Student: The target is a bacterial esterase: MKITNHTNYIRFMEEARSDYLEQINWPYDKLEEAGVISPVVAVSCKYKKTTSYPDLIKIITSVSKVSRAKLTLSYTMTVAEELVCTAESSHCFLDDNGKIVDIKTKMPKFYQTLQQLKKEA

The starting nanobody, numbered sequentially along its chain, is: EVQLVESGGGVVQPGGSLRLSCAASGFTLSLHFTYWYRQAAGIERELIASIKASGSTYYVDSVKGRFTISRDNSENTMYLQMNSLRAEDTGLYYCARTLGRSYGYGEEFLYWGQGTLVTVSS

Co-folded model of the target and the binder:
């Protein structure tokens, strides 16, 4: 039995975040066209159960915190409906010069979308 | 709480039309990727149409030109206009939204409504 390496959970979060942003019509390409990048600032994972190849890990992504300069996403990961991992990632917003961007001012529709999604979570 | 409620199903003759509705509550429908699926007796649910948050639509080949997906954001409702109905369109019709994805290149998993029955019979 091959147990999932914990660094793969980091990759799962990156893929889930990218998919989540695309599904809500704010893919990374759209942020970059506005001159904004969003690097990760912090990641945390709480492993509840081991998983192994070829487990199918289902990931639910939601918005947990939104500010003018920061986005925090939460992830719930299950295998066969059992909780195996919970995680969070935090992201800032920078312009081309590496300076903090106020997304309420710079990208008001994106900010509004995130605020509504937080209310749904 | 999140809810999806389908309505508008019924009995119709071949060549007829029906308009299905999917009323959403507990979330903003236009911010999510949403779908229409159908299930004939003894068969797995099959995707028939979808609409992205962007408004872009997709249809499977068997319904292209006959079915139209749309939404009314002010009513938080998605629709499926079904024209030129055929016997093989008979089934239970579901609306759905994305809930999450499997890791890697994986399948979406969905939150489902209760379904509305469409019967096309002569």
């Amino acid at each position: 039995m091959k147990i999932t390496n914990h660094t793969n959970y980091i990759r799962f979060m990156e893929e889930a975040r990218s998919d989540y942003l695309e599904q809500i019509n704010w893919p990374y390409d759209k942020l970059e066209e506005a001159g904004v990048i969003s690097p990760v600032v912090a990641v945390s994972c709480k492993y509840k159960k081991t998983t192994s190849y070829p487990d199918l890990i289902k990931i639910i992504t939601s918005v947990s915190k939104v500010s003018r300069a920061k986005l925090t996403l939460s992830y719930t990961m299950t295998v066969a409906e059992e909780l195996v991992c919970t995680a969070e990632s935090s992201h800032c917003f920078l312009d081309d010069n590496g300076k903090i961007v106020d997304i309420k001012t710079k990208m008001p529709k994106f900010y509004q979308t995130l605020q509504q999604l937080k209310k749904e979570a | 709480e999140v809810q999806l409620v389908e309505s508008g199903g019924g009995v119709v003759q071949p060549g007829g039309s029906l308009r299905l509705s999917c009323a959403a509550s507990g979330f903003t429908l236009s911010l999510h990727f949403t779908y229409w699926y159908r299930q004939a007796a003894g068969i797995e649910r099959e995707l028939i149409a979808s609409i992205k948050a962007s408004g872009s639509t997709y249809y499977v080949d068997s319904v292209k030109g006959r079915f139209t997906i749309s939404r009314d954001n002010s009513e938080n409702t998605m629709y499926l206009q079904m024209n030129s109905l055929r016997a093989e369109d008979t089934g239970l019709y579901y609306c759905a939204r994305t809930l999450g994805r499997s890791y890697g290149y994986g399948e979406e998993f969905l939150y489902w409504g209760q379904g509305t029955l469409v019967t096309v019979s002569s």

Every structure and outcome here comes from comparing computed predictions, not from measurement.

In the first trial, do S54T and S102K make the binder–target association less stable?

Tutor: Yes, it is predicted to be far less stable, so the start remains the working design. Binder S54 in CDR2 only grazes target N25, while S102 in CDR3 rests against target L56. With both swaps, the nanobody has no reliable placement. A lysine near target K58 might be repelled, but neither swap can be blamed alone.

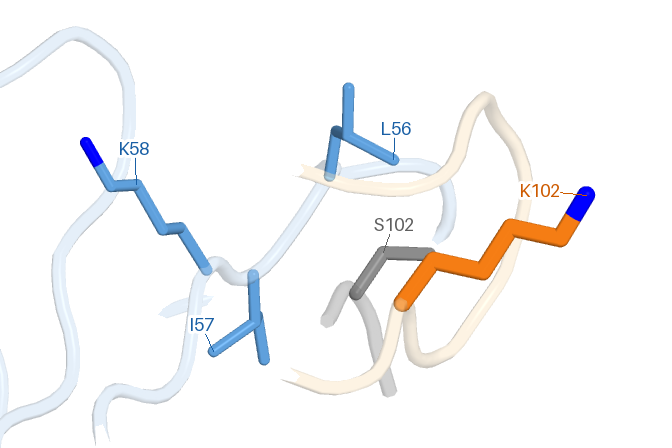
S102K near target L56, I57 and K58, with the old side chain gray, the new one orange and target residues blue. Dashes in these pictures mark polar contacts in a single prediction; some don't hold up in repeat predictions, and the text doesn't count them.

Student: Does the Y103L variant retain less affinity than the working design?

Tutor: No, it is predicted to hold more, and Y103L is carried forward. In CDR3, the tyrosine lies against target F12 and I59. Leucine meets F12 and I57 instead and keeps the backbone hydrogen bond to I57, although binder E108 loses its hydrogen bond to target Q23. A smaller, wholly nonpolar side chain may fit this greasy patch better.

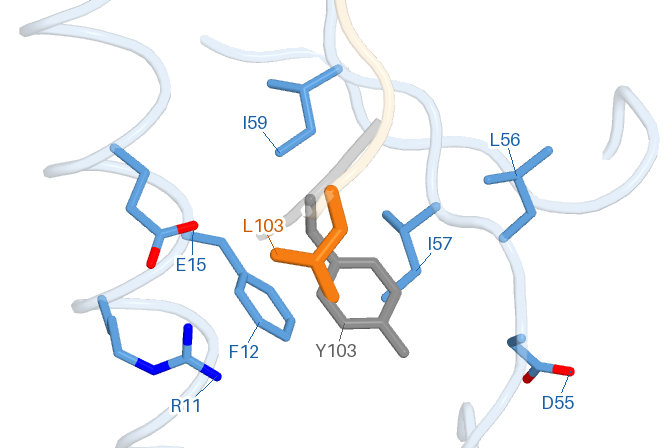
Y103L beside target F12, E15, I57 and I59.

Student: Is H32K with R101Y an upgrade for binding?

Tutor: No, it's a large predicted downgrade. Binder H32 in CDR1 hydrogen-bonds to target E120, and R101 in CDR3 makes a salt bridge with target D19 and a backbone hydrogen bond with I59. The variant has no trustworthy bound arrangement. Tyrosine cannot supply arginine's charge, but either swap could be responsible.

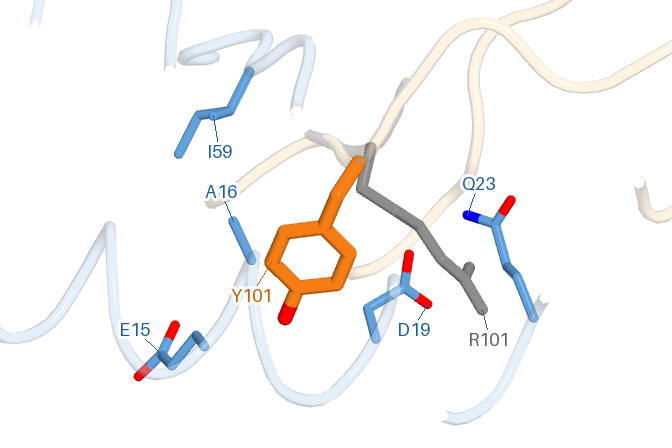
R101Y near target A16, D19 and I59.

Student: Describe the binding consequence of T98L.

Tutor: Improvement, as modelled, so it joins the working design. Binder T98 in CDR3 hydrogen-bonds to target Q23 in the starting design, but by now hardly reaches it. Leucine settles against Q23, probably covering the nonpolar stretch of its side chain. Elsewhere, binder L103 gains contact with target E15, while R101 loses its packing against target D19, and F109 against target I59.

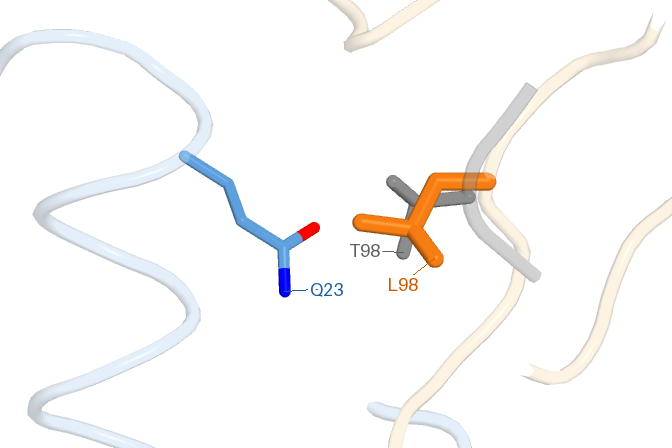
T98L beside target Q23.

Student: Could T28R with F109N cost the binder some of its grip?

Tutor: Yes, the predicted grip loosens greatly. In CDR1, R28 keeps the backbone hydrogen bond to target E120, but only leans on Q116, where threonine makes a hydrogen bond. In CDR3, N109 still touches target K58 but gives up phenylalanine's contact with I60. Either loss could matter, and renewed packing of binder R101 against target D19 does not make up the difference.

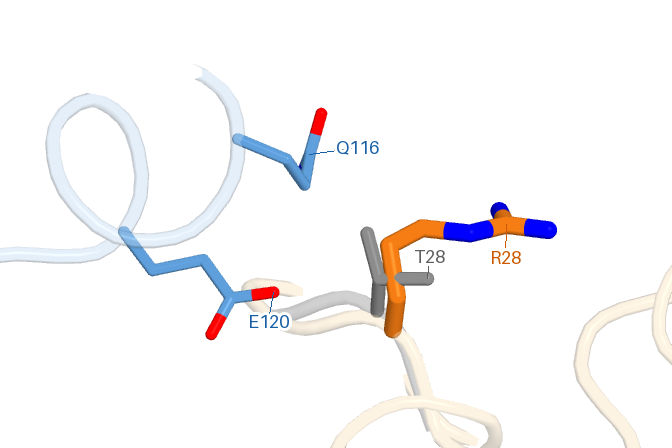
T28R beside target Q116 and E120.

Student: Briefly: G100P and binding?

Tutor: It is predicted to impair it severely. Binder G100 in CDR3 just brushes target I59 and I60, and with proline no convincing complex emerges. Proline restricts the backbone and lacks an amide hydrogen, so it may disrupt the loop shape that lets neighbouring R101 pair with the target strand.

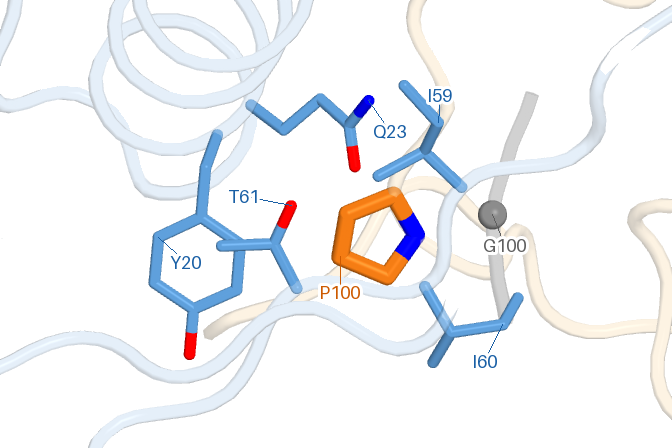
G100P near target Y20, Q23, I59 and I60.

Student: Does H32Y make the association less stable?

Tutor: Yes, much less stable in the prediction. Binder H32 hydrogen-bonds to target E120, and with tyrosine the nanobody cannot be placed with confidence. Tyrosine can donate a hydrogen bond too, so its greater length may be the trouble.

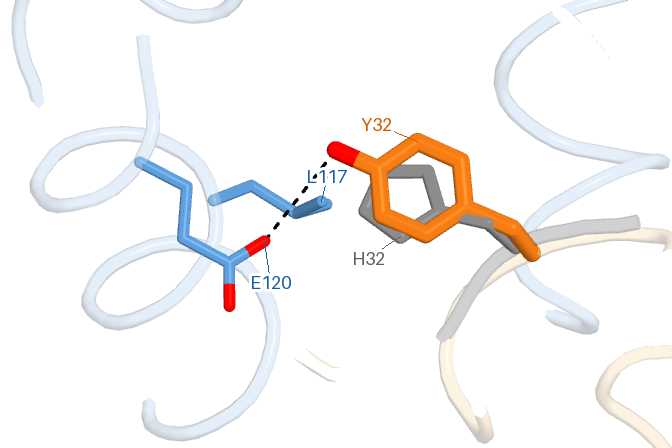
H32Y near target L117 and E120.

Student: Does the variant with F33W and F109H retain less affinity?

Tutor: No, its expected affinity is about the same, and the working design stays. In CDR1, W33 keeps phenylalanine's contact with target Q23 and adds a hydrogen bond to its backbone. Binder H109 lies against target K58 and I60, as F109 does. Both rings seem acceptable substitutes, though opposing effects could cancel.

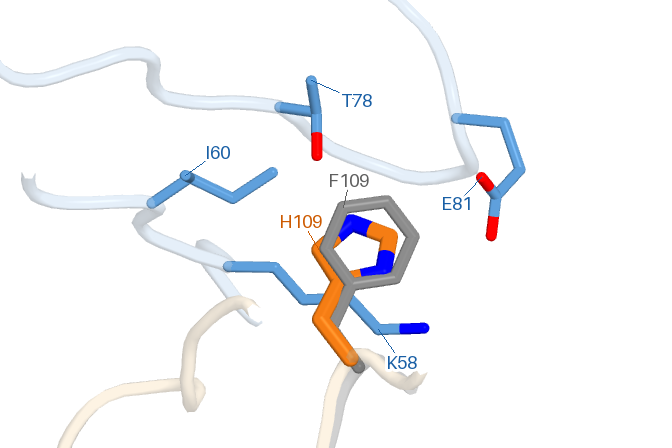
F109H beside target K58, I60, T78 and E81.

Student: Is F33P an upgrade over the working design?

Tutor: No, it's a sideways move for predicted binding and isn't kept. Proline still touches target Q23, while binder L103 loses contact with target E15. Binder position 33 apparently has no need of an aromatic ring.

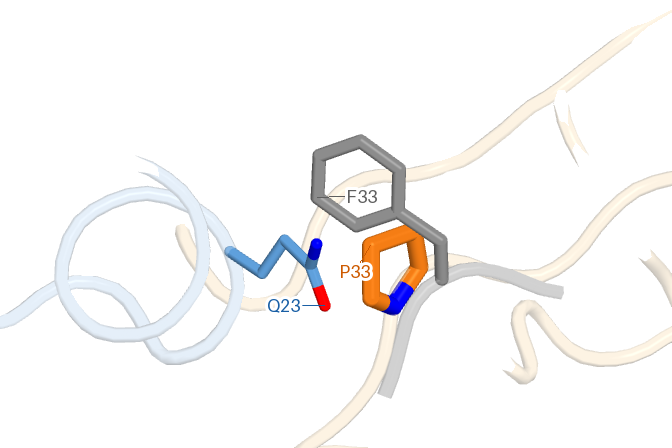
F33P beside target Q23.

Student: What do S54N and L98N do to binding?

Tutor: Decline is the prediction. Binder position 54 sits against target N25 with either side chain, but N98 scarcely reaches target Q23, which leucine covers. That suggests position 98 is the cause, in line with T98L, although this trial doesn't separate the swaps.

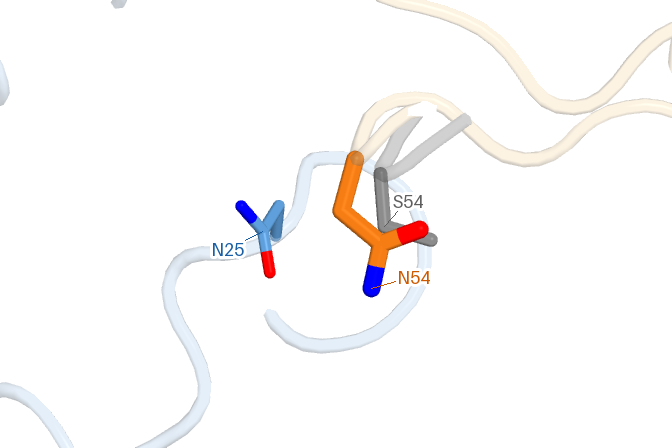
S54N beside target N25.

Student: Could R101I cost the binder some grip?

Tutor: Yes, the modelled grip loosens. Isoleucine keeps the backbone hydrogen bond to target I59 and nestles against A16 and D19, but the salt bridge to D19 is gone. Nonpolar contact seems a poor exchange for a positive charge beside this acidic helix residue.

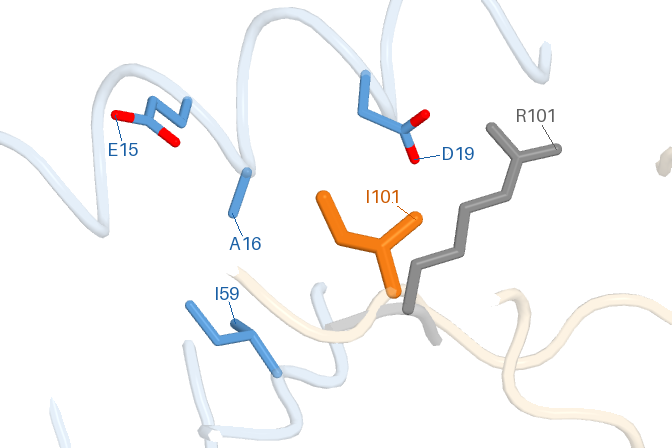
R101I beside target A16, D19 and I59.

Student: Briefly: S102R and binding?

Tutor: It impairs predicted binding. Arginine keeps serine's contact with target L56 but also reaches K58, bringing positive charges together. Repulsion is a likely explanation, and binder L103 also loses its contact with target E15.

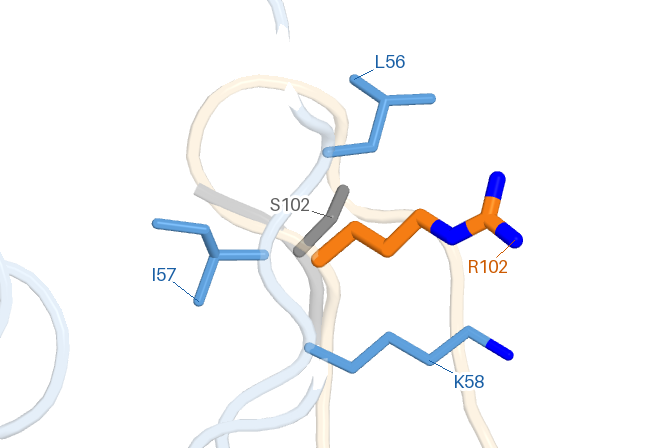
S102R beside target L56, I57 and K58.

Student: Does A53V make the association less stable?

Tutor: No, computed stability is about the same, so alanine stays. In CDR2, valine keeps the contact with target I24 and extends to N25, while binder S54 loses its own contact with N25. Binder R101 gains packing against target D19, and L103 loses it against target E15. The gains and losses may simply balance.

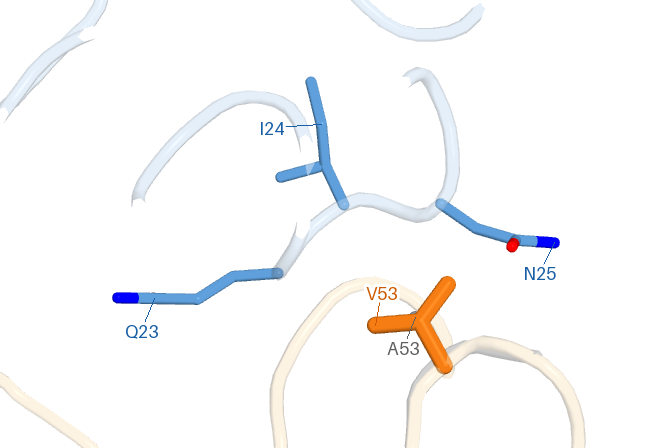
A53V beside target Q23, I24 and N25.

Student: Does the R101W variant retain less affinity than the working design?

Tutor: Yes, it is predicted to retain less. Tryptophan lies against target D19 and preserves the backbone bond to I59, but forms no salt bridge, and binder L103 loses touch with target E15. As with isoleucine, bulk doesn't appear to replace charge.

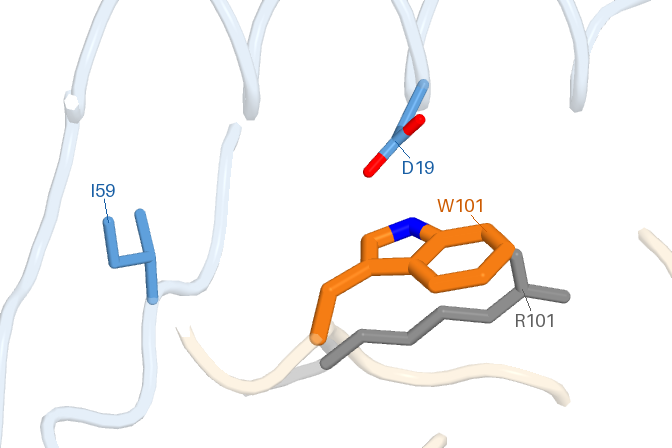
R101W beside target D19 and I59.

Student: Is L99V with F109Y an upgrade for binding?

Tutor: Yes, it's a predicted upgrade, and both CDR3 swaps enter the working design. Binder V99 touches target I60, as leucine does. Binder Y109 stays against target K58 and trades the I60 contact for a hydrogen bond to T78. The added hydroxyl is a plausible source of the gain, but neither swap is tested alone.

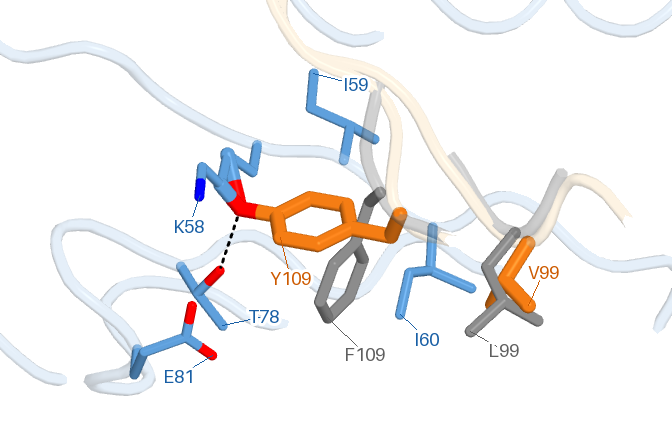
F109Y and L99V beside target K58, I60 and T78.

Student: Describe the binding consequence of G26K with R101A.

Tutor: Decline, and the prediction is a steep one. Binder G26 in CDR1 only skims target E120, while R101 supplies the salt bridge to target D19. The variant has no dependable docked position. Losing that bridge probably hurts, as in the other swaps at 101, but G26K may contribute too.

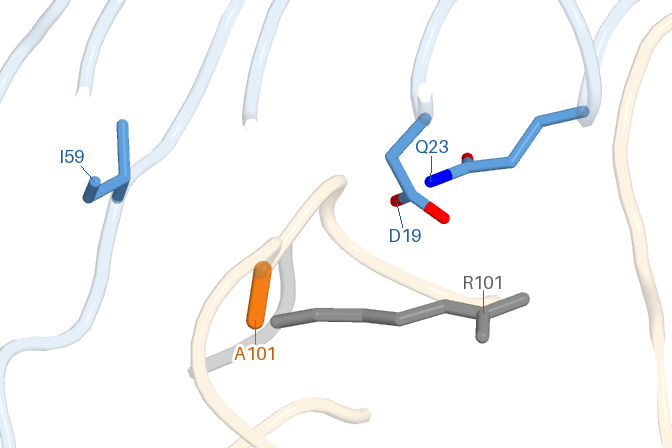
R101A near target D19, Q23 and I59.

Student: Which design comes out best overall?

Tutor: The one carrying T98L, L99V, Y103L and F109Y. Its predicted binding is far better than the start's, with moderate confidence in the modelled interface. Its sequence is: EVQLVESGGGVVQPGGSLRLSCAASGFTLSLHFTYWYRQAAGIERELIASIKASGSTYYVDSVKGRFTISRDNSENTMYLQMNSLRAEDTGLYYCARLVGRSLGYGEEYLYWGQGTLVTVSS

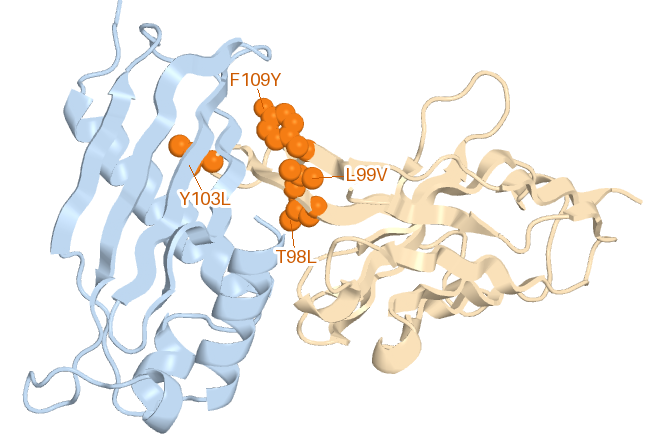
The whole final complex, with the target pale blue, the binder pale orange and side chains that differ from the start as orange spheres.

Student: So what does this target want from a binder?

Tutor: The predictions favor a CDR3 whose backbone pairs with target I57 and I59, with leucine at binder 103 against target F12 and leucine at 98 against target Q23. They favor arginine at 101 for target D19, a small serine at 102, and valine at 99 together with tyrosine at 109, facing target I60, K58 and T78. In the final model, binder Y105 also hydrogen-bonds to target D19 and E107 forms a salt bridge with target K58, though no trial tests them.

In CDR1, the predictions favor keeping H32, and less certainly T28, for hydrogen bonds to target E120 and Q116. Binder positions 33 and 53 tolerate the swaps tried. The changes to avoid, by these predictions, are removing the charge at 101, placing a positive charge at 102 beside target K58, and putting proline at 100 or tyrosine at 32.